Q: The target is UPF0102 protein DFR74_101721, from bacteria.

Target sequence: MGDARRVADKQALGAYGEELAARYLVAAGMEIVARNWRCRYGELDLIARTSDTTAFVEVKTRTGFGFGTPAEAVTFAKQQRIRRLALLWLAEQDGPWRRIRFDVVSVLIIRGRQPEVRHLEAVF

Starting nanobody: QWQLVESGGGLVQAGGSLRLSCTASGFGSEFARMGWYRQTAGNEREWVAFITIDDITKYADSVKGRFTISRDNAKNTVYLQMNSLKPEDTAVYYCATQDISYGDEVSWGQGTPVTVSS

Here is the predicted structure of the unmutated complex.
């Protein structure tokens, strides 16, 4: 009960954070072209684009201020996995190459406060 | 940073074949893709095909079944085999690269002209 509830709470929180990130990107003028794009090698959180750029967006949802670890950090191993997945997604797309960017959206959710969303462009 | 050298362009009769080569000198990563664009006078560059380091290929509809992209990892070279050429394929062909590890910019070669006579 405790472990299953904690897993379900984290999944729901992650889904909420991704929804907030998507709304933020749309409000910023981007088009969401995929959410939770999955293949046998993994998953990409959000794929957004403008007329000249495709951004692969990692969403980091947190419920506390952390203790010295940057909320926006993506490990090198995760960065490499995201790049490989991005190439796989790009292989399904037609047409001219857009500029490619890897972003982080950090979503901070603390009870009693409005969620805080930070969009960090081209962080890796 | 890439330096791209194209070769293999020329004059060919409709129905004929040409093989373009592009050698990349410089540093790239496993997350690079290489490909070809073409351009006719007064028009924007048109994407033709690309290949990734993992040999995933993609083609524009206008060339599917006639063009084949391939690479030689040891020589850092990408090839475009162009078969069943049509006068509409007449263009300057540009090699292009994009390494999504370090930047978002597409790097271009200087181009190799291809003329398909009827």
């Amino acid at each position: 009960m405790g472990d299953a509830r904690r897993v379900a709470d984290k999944q729901a929180l992650g889904a909420y954070g991704e929804e907030l990130a998507a709304r933020y990107l749309v409000a910023a003028g981007m088009e969401i072209v995929a959410r939770n794009w999955r293949c046998r090698y993994g998953e990409l959180d959000l794929i957004a684009r403008t007329s000249d750029t495709t951004a692969f967006v990692e969403v980091k949802t947190r419920t506390g201020f952390g203790f010295g670890t940057p909320a926006e950090a993506v490990t090198f191993a995760k960065q490499q996995r995201i790049r490989r997945l991005a190439l796989l997604w790009l292989a399904e797309q037609d047409g001219p190459w857009r500029r490619i960017r890897f972003d982080v959206v950090s979503v901070l959710i603390i009870r009693g406060r409005q969620p805080e969303v930070r969009h960090l462009e081209a962080v890796f | 940073q890439w330096q791209l050298v194209e070769s293999g362009g020329g004059l060919v009769q409709a129905g004929g074949s040409l093989r373009l080569s592009c050698t990349a000198s410089g540093f790239g990563s496993e997350f690079a893709r290489m490909g070809w664009y073409r351009q006719t006078a007064g028009n924007e560059r048109e994407w033709v095909a690309f290949i990734t380091i993992d040999d995933i290929t993609k083609y524009a509809d206008s060339v599917k079944g006639r063009f084949t992209i391939s690479r030689d990892n040891a020589k850092n070279t990408v090839y475009l085999q162009m078969n069943s050429l049509k006068p509409e394929d007449t263009a300057v062909y540009y090699c292009a690269t994009q390494d999504i590890s370090y930047g978002d910019e597409v790097s271009w070669g200087q181009g190799t002209p291809v003329t398909v006579s009827s």

A: Every structure and outcome here is a computed prediction, with nothing measured at the bench.

Q: Numbering each chain sequentially, what does F31→S in the binder's CDR1 do?

A: It is predicted to weaken binding. F31 lies against Q80, R83, R84 and L87 on a target helix, whereas serine only grazes L87. A small polar side chain probably cannot replace the surface that the ring covers.

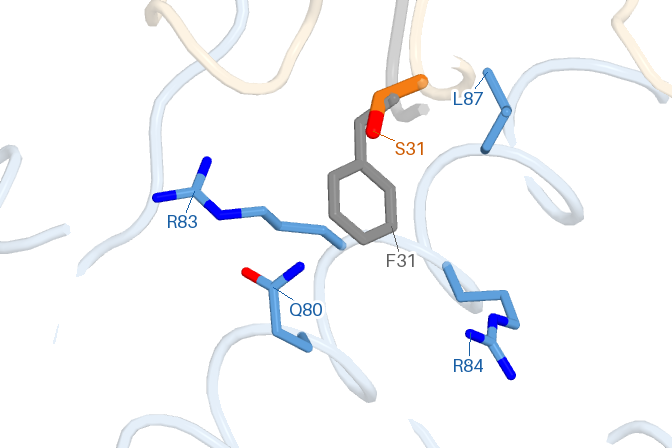
Binder F31→S beside target Q80, R83, R84 and L87, with the old side chain gray, the new one orange and target residues blue. Dashes in these pictures mark polar contacts in a single prediction; the discussion ignores those that don't recur across predictions.

Q: What about E30→Y, next door?

A: The modelled interface deteriorates. E30 hardly reaches target L87, while tyrosine rests against target R84 and hydrogen-bonds to it. These contacts look like a gain, so they do not explain the result.

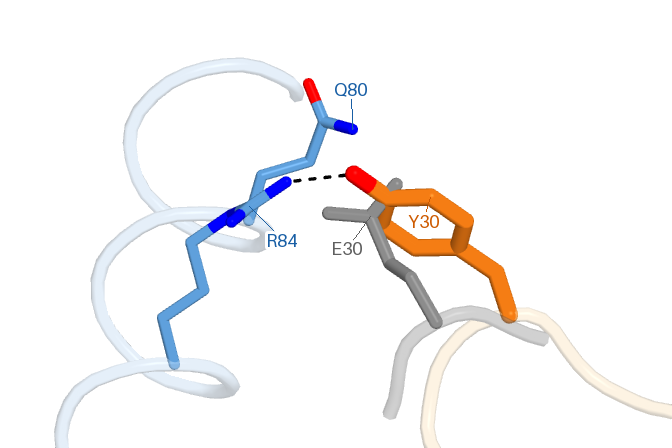
Binder E30→Y near target Q80 and R84.

Q: How does Q98→V in the binder's CDR3 fare?

A: It is expected to hurt badly. Q98 sits against target W97 and hydrogen-bonds to the backbone of target R98. With valine, the binder has no reliably predicted placement. Valine is shorter and lacks the amide, which suggests that this polar link to the target's loop matters.

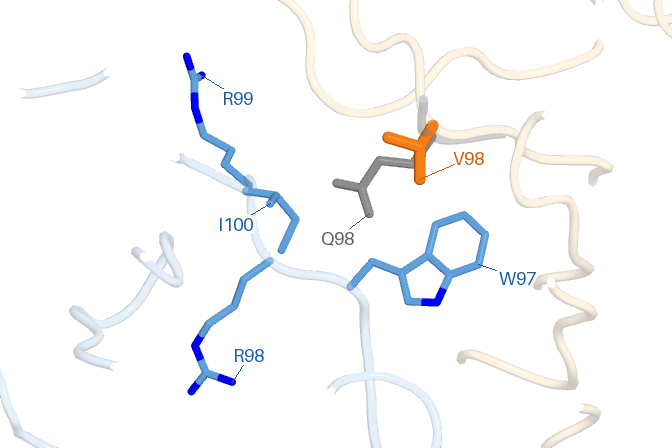
Binder Q98→V, laid onto the earlier design's pose, with target W97, R98, R99 and I100.

Q: And R33→P in CDR1?

A: Predicted binding is much weaker. R33 lies against target L90 and W97, spanning helix and loop, and the proline design cannot be placed with confidence. Losing the long side chain may be responsible, as may proline's constraint on the backbone.

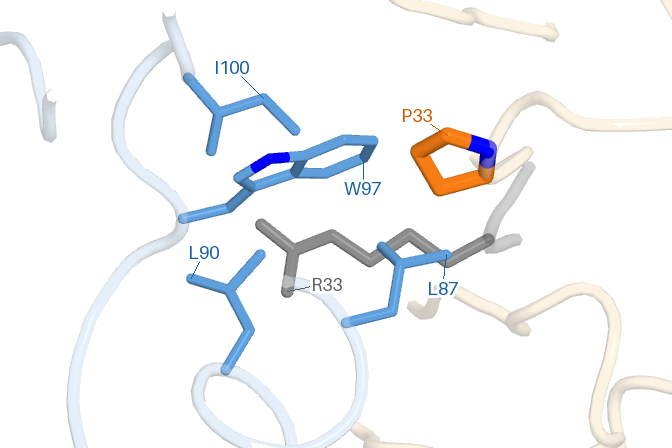
Binder R33→P with target L87, L90, W97 and I100.

Q: What happens with G35→H in CDR1 and D104→Y in CDR3 together?

A: The modelled interface deteriorates sharply. Beforehand, G35 just brushes target W97 and D104 rests on target R99; afterwards, no dependable arrangement emerges. Histidine might crowd the space beside W97, but this design cannot assign the loss to either replacement.

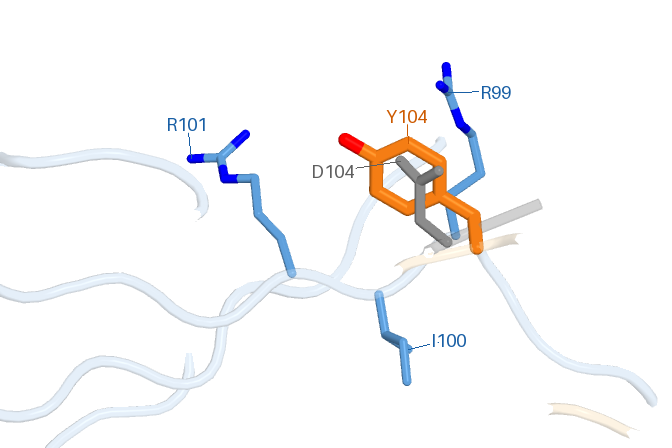
Binder D104→Y with target R99, I100 and R101.

Q: What does I100→F in the binder's CDR3 do?

A: Predicted binding is essentially unchanged, so the starting nanobody remains the best design so far. The binder's isoleucine meets a hydrophobic patch formed by target L87, I100 and F102. Phenylalanine keeps those contacts and adds target L90, while binder A96 meets target W97. The patch seems to accept a ring without rewarding it.

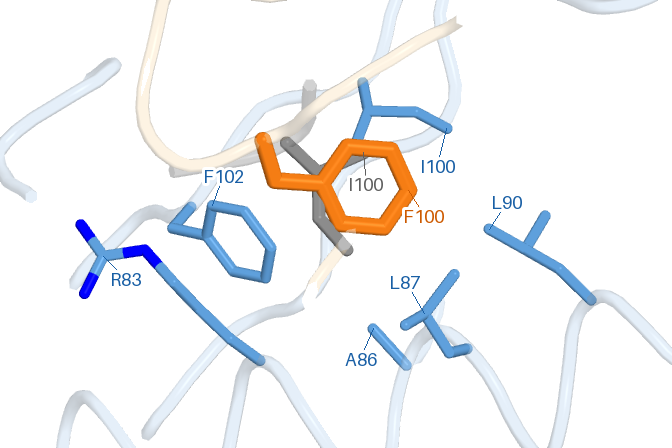
Binder I100→F among target R83, A86, L87, L90, I100 and F102.

Q: How about K58→R in CDR2?

A: This is predicted to strengthen binding, and it becomes the best design so far. Both side chains form a salt bridge with target D94, but arginine also lies against target A91. Its broad guanidinium group plausibly covers more of the helix end while keeping the charge pair. Elsewhere, binder W47 gains contact with target P96, and binder E105 loses its salt bridge to target R99.

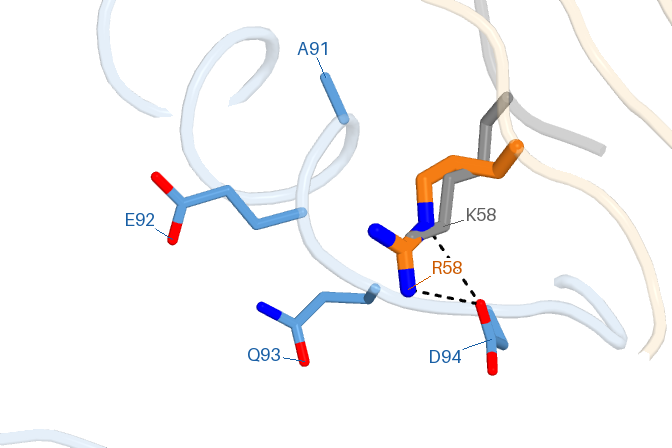
Binder K58→R beside target A91, E92, Q93 and D94.

Q: With R58 in place, what does the binder's D104→G do?

A: The modelled interface improves, and G104 is carried forward. In the R58 design, D104 contacts target R99 and I100 and forms a salt bridge with R99. Glycine only skims that stretch, but binder E105 regains its own salt bridge to R99, and binder I100 settles against target R83. Removing the aspartate may end a competition between neighbouring acids, or glycine's flexibility may help CDR3 fit along the target's strand.

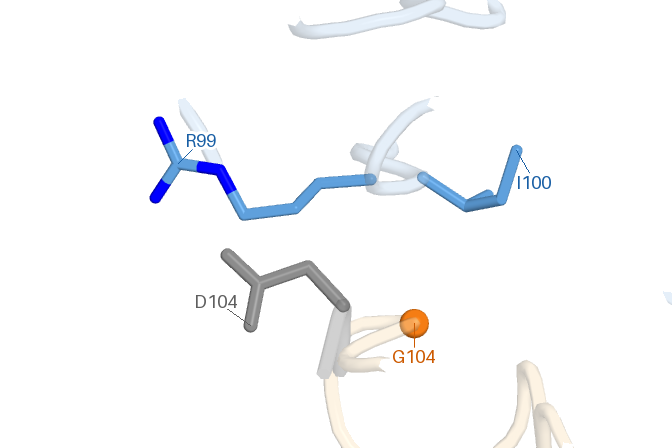
Binder D104→G next to target R99 and I100.

Q: What comes of R58→L in the binder?

A: It is expected to hurt. In the best design so far, R58 contacts target A91 and E92 and pairs with D94. Leucine retains only E92 and has no charge to offer D94, a likely reason for the drop. Binder W47 and T52 also lose contact with target P96 and A91 respectively, although binder I56 reaches target L88.

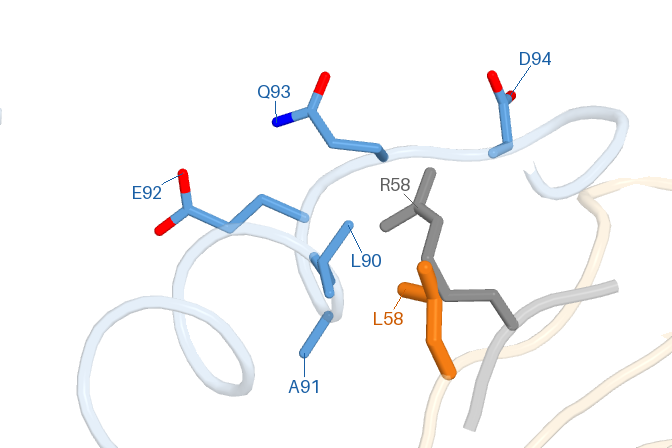
Binder R58→L with target L90, A91, E92, Q93 and D94.

Q: And S101→Y in CDR3?

A: The modelled interface holds about level, so serine stays. S101 makes only glancing contact with target R83, while tyrosine leans against it. That added contact apparently contributes little.

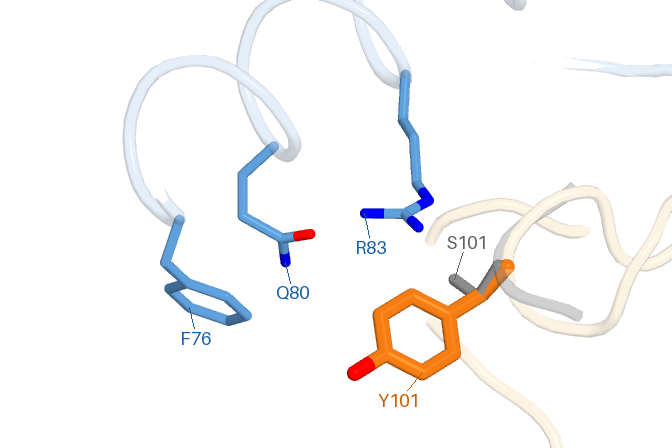
Binder S101→Y near target F76, Q80 and R83.

Q: How does the binder's R33→Y turn out?

A: It is predicted to weaken binding greatly. R33 here contacts target L87, L90 and W97, and tyrosine loses L90. In the binder's framework, Y37 also loses its hydrogen bond to the backbone of target W97, and both Y37 and W47 part from target P96. The rigid ring may unsettle the target's loop where flexible arginine fits alongside it.

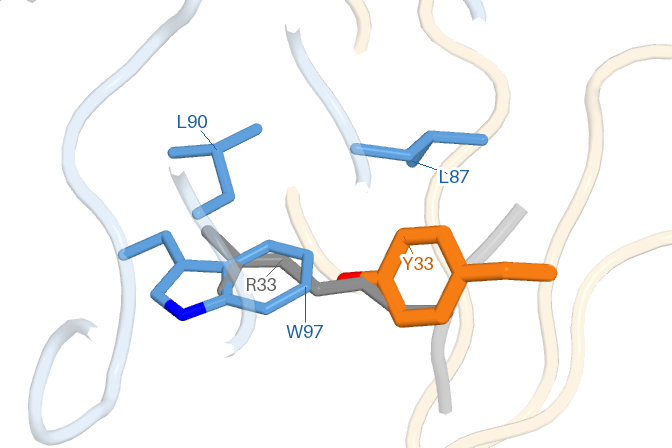
Binder R33→Y beside target L87, L90 and W97.

Q: What about R58→W in CDR2?

A: The modelled interface deteriorates. Tryptophan lies against target E92 and D94 and hydrogen-bonds to the backbone of target A91, but it cannot keep arginine's salt bridge. Farther away, binder F31 comes off target Q80, R83 and R84. New contacts, including binder F50 with target D94, seem not to make up for these losses.

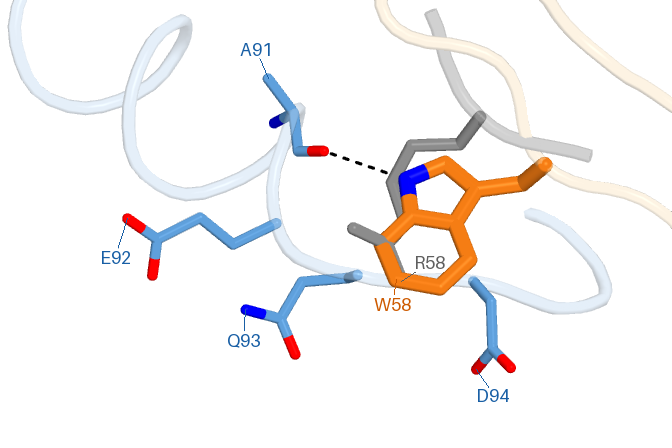
Binder R58→W with target A91, E92, Q93 and D94.

Q: What if the binder takes both I53→S in CDR2 and I100→L in CDR3?

A: The pair is expected to help, and both replacements enter the best design so far. Leucine keeps isoleucine's contacts with target R83, L87, I100 and F102, including the backbone hydrogen bond to R83, and adds A86 and L90. Binder position 53 stays peripheral: isoleucine grazes target R84 and L87, and serine only L87.

Elsewhere, binder T52 reaches target L87 and binder Q98 reaches target I100, while binder D54 loses a salt bridge with target R84. Leucine's different branching may fill the hydrophobic patch better, but neither replacement appears alone, so neither can take the credit.

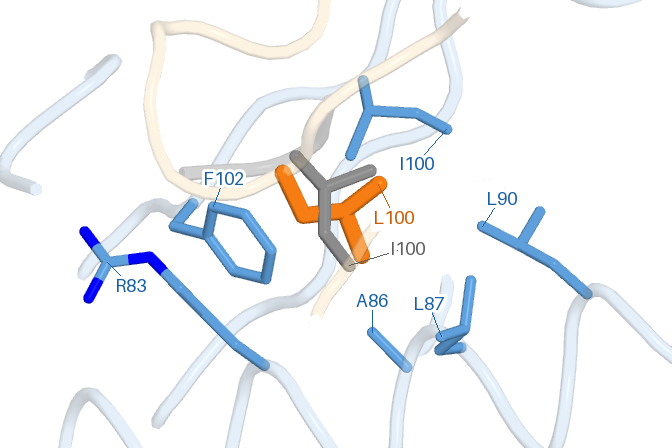
Binder I100→L among target R83, A86, L87, L90, I100 and F102.

Q: What does G103→S in CDR3 do?

A: It makes no appreciable difference to predicted binding, and glycine is kept. Either residue only brushes target I100. The salt bridge between binder D54 and target R84 returns, with no evident benefit.

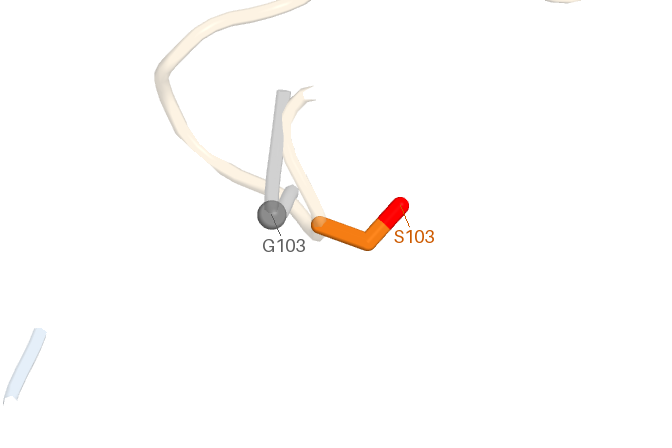
Binder G103→S, with no target residue close enough to be drawn.

Q: And R58→Y in the binder?

A: Binding is predicted to weaken sharply. In the best design so far, R58 runs along target E92, Q93 and D94 and forms the D94 salt bridge. Tyrosine gives all of this up and scarcely reaches target A91. Binder T52, I56 and Q98 also lose their respective contacts with target L87, A91 and I100. As with leucine and tryptophan, the missing positive charge is a plausible cause.

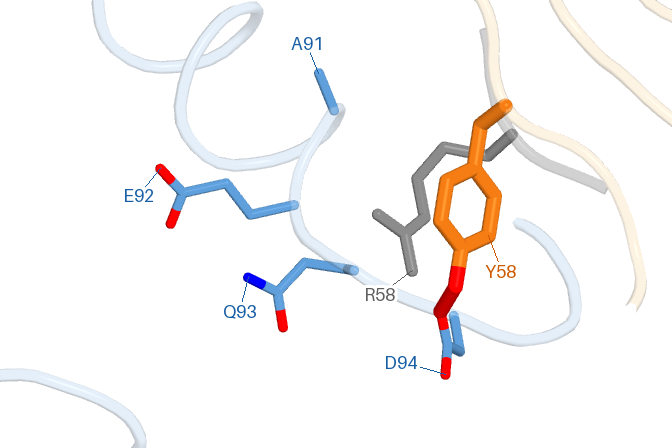
Binder R58→Y beside target A91, E92, Q93 and D94.

Q: Which design is best overall?

A: It is the one carrying I53→S, K58→R, I100→L and D104→G. It is predicted to bind far better than the starting nanobody, and its interface is modelled with confidence.

Its sequence: QWQLVESGGGLVQAGGSLRLSCTASGFGSEFARMGWYRQTAGNEREWVAFITSDDITRYADSVKGRFTISRDNAKNTVYLQMNSLKPEDTAVYYCATQDLSYGGEVSWGQGTPVTVSS

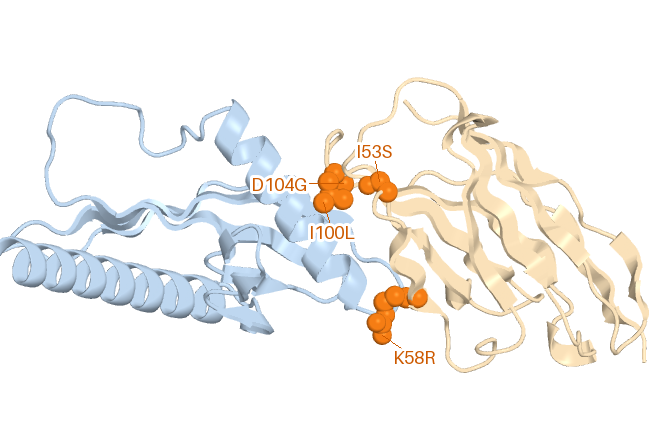
The whole final complex, with the target pale blue, the binder pale orange and side chains that differ from the start as orange spheres.

Q: What does this target want from a binder?

A: The predictions favor a binder that covers the target's helix from Q80 to E92 and surrounds W97 in the following loop. On the helix, they prefer phenylalanine to serine at binder position 31. Binder position 100 suits a hydrophobic side chain reaching target L87, I100 and F102: isoleucine and phenylalanine perform alike, and the best design has leucine, alongside S53.

Around target W97, they favor keeping the binder's long, flexible R33 and hydrogen-bonding Q98, supported by the aromatic Y37, W47 and F50. Binder position 58 does best with a positive charge facing target D94, arginine more than lysine. At binder position 104, glycine is preferred to aspartate; in the best design its backbone hydrogen-bonds to that of target I100, while binder E105 pairs with target R99.

In the binder, the predictions argue against proline or tyrosine at 33, valine at 98, tyrosine at 30, uncharged leucine, tryptophan or tyrosine at 58, and H35 combined with Y104. Larger side chains at 101 and 103 bring no predicted gain, and an added contact alone is a poor guide to a better modelled interface.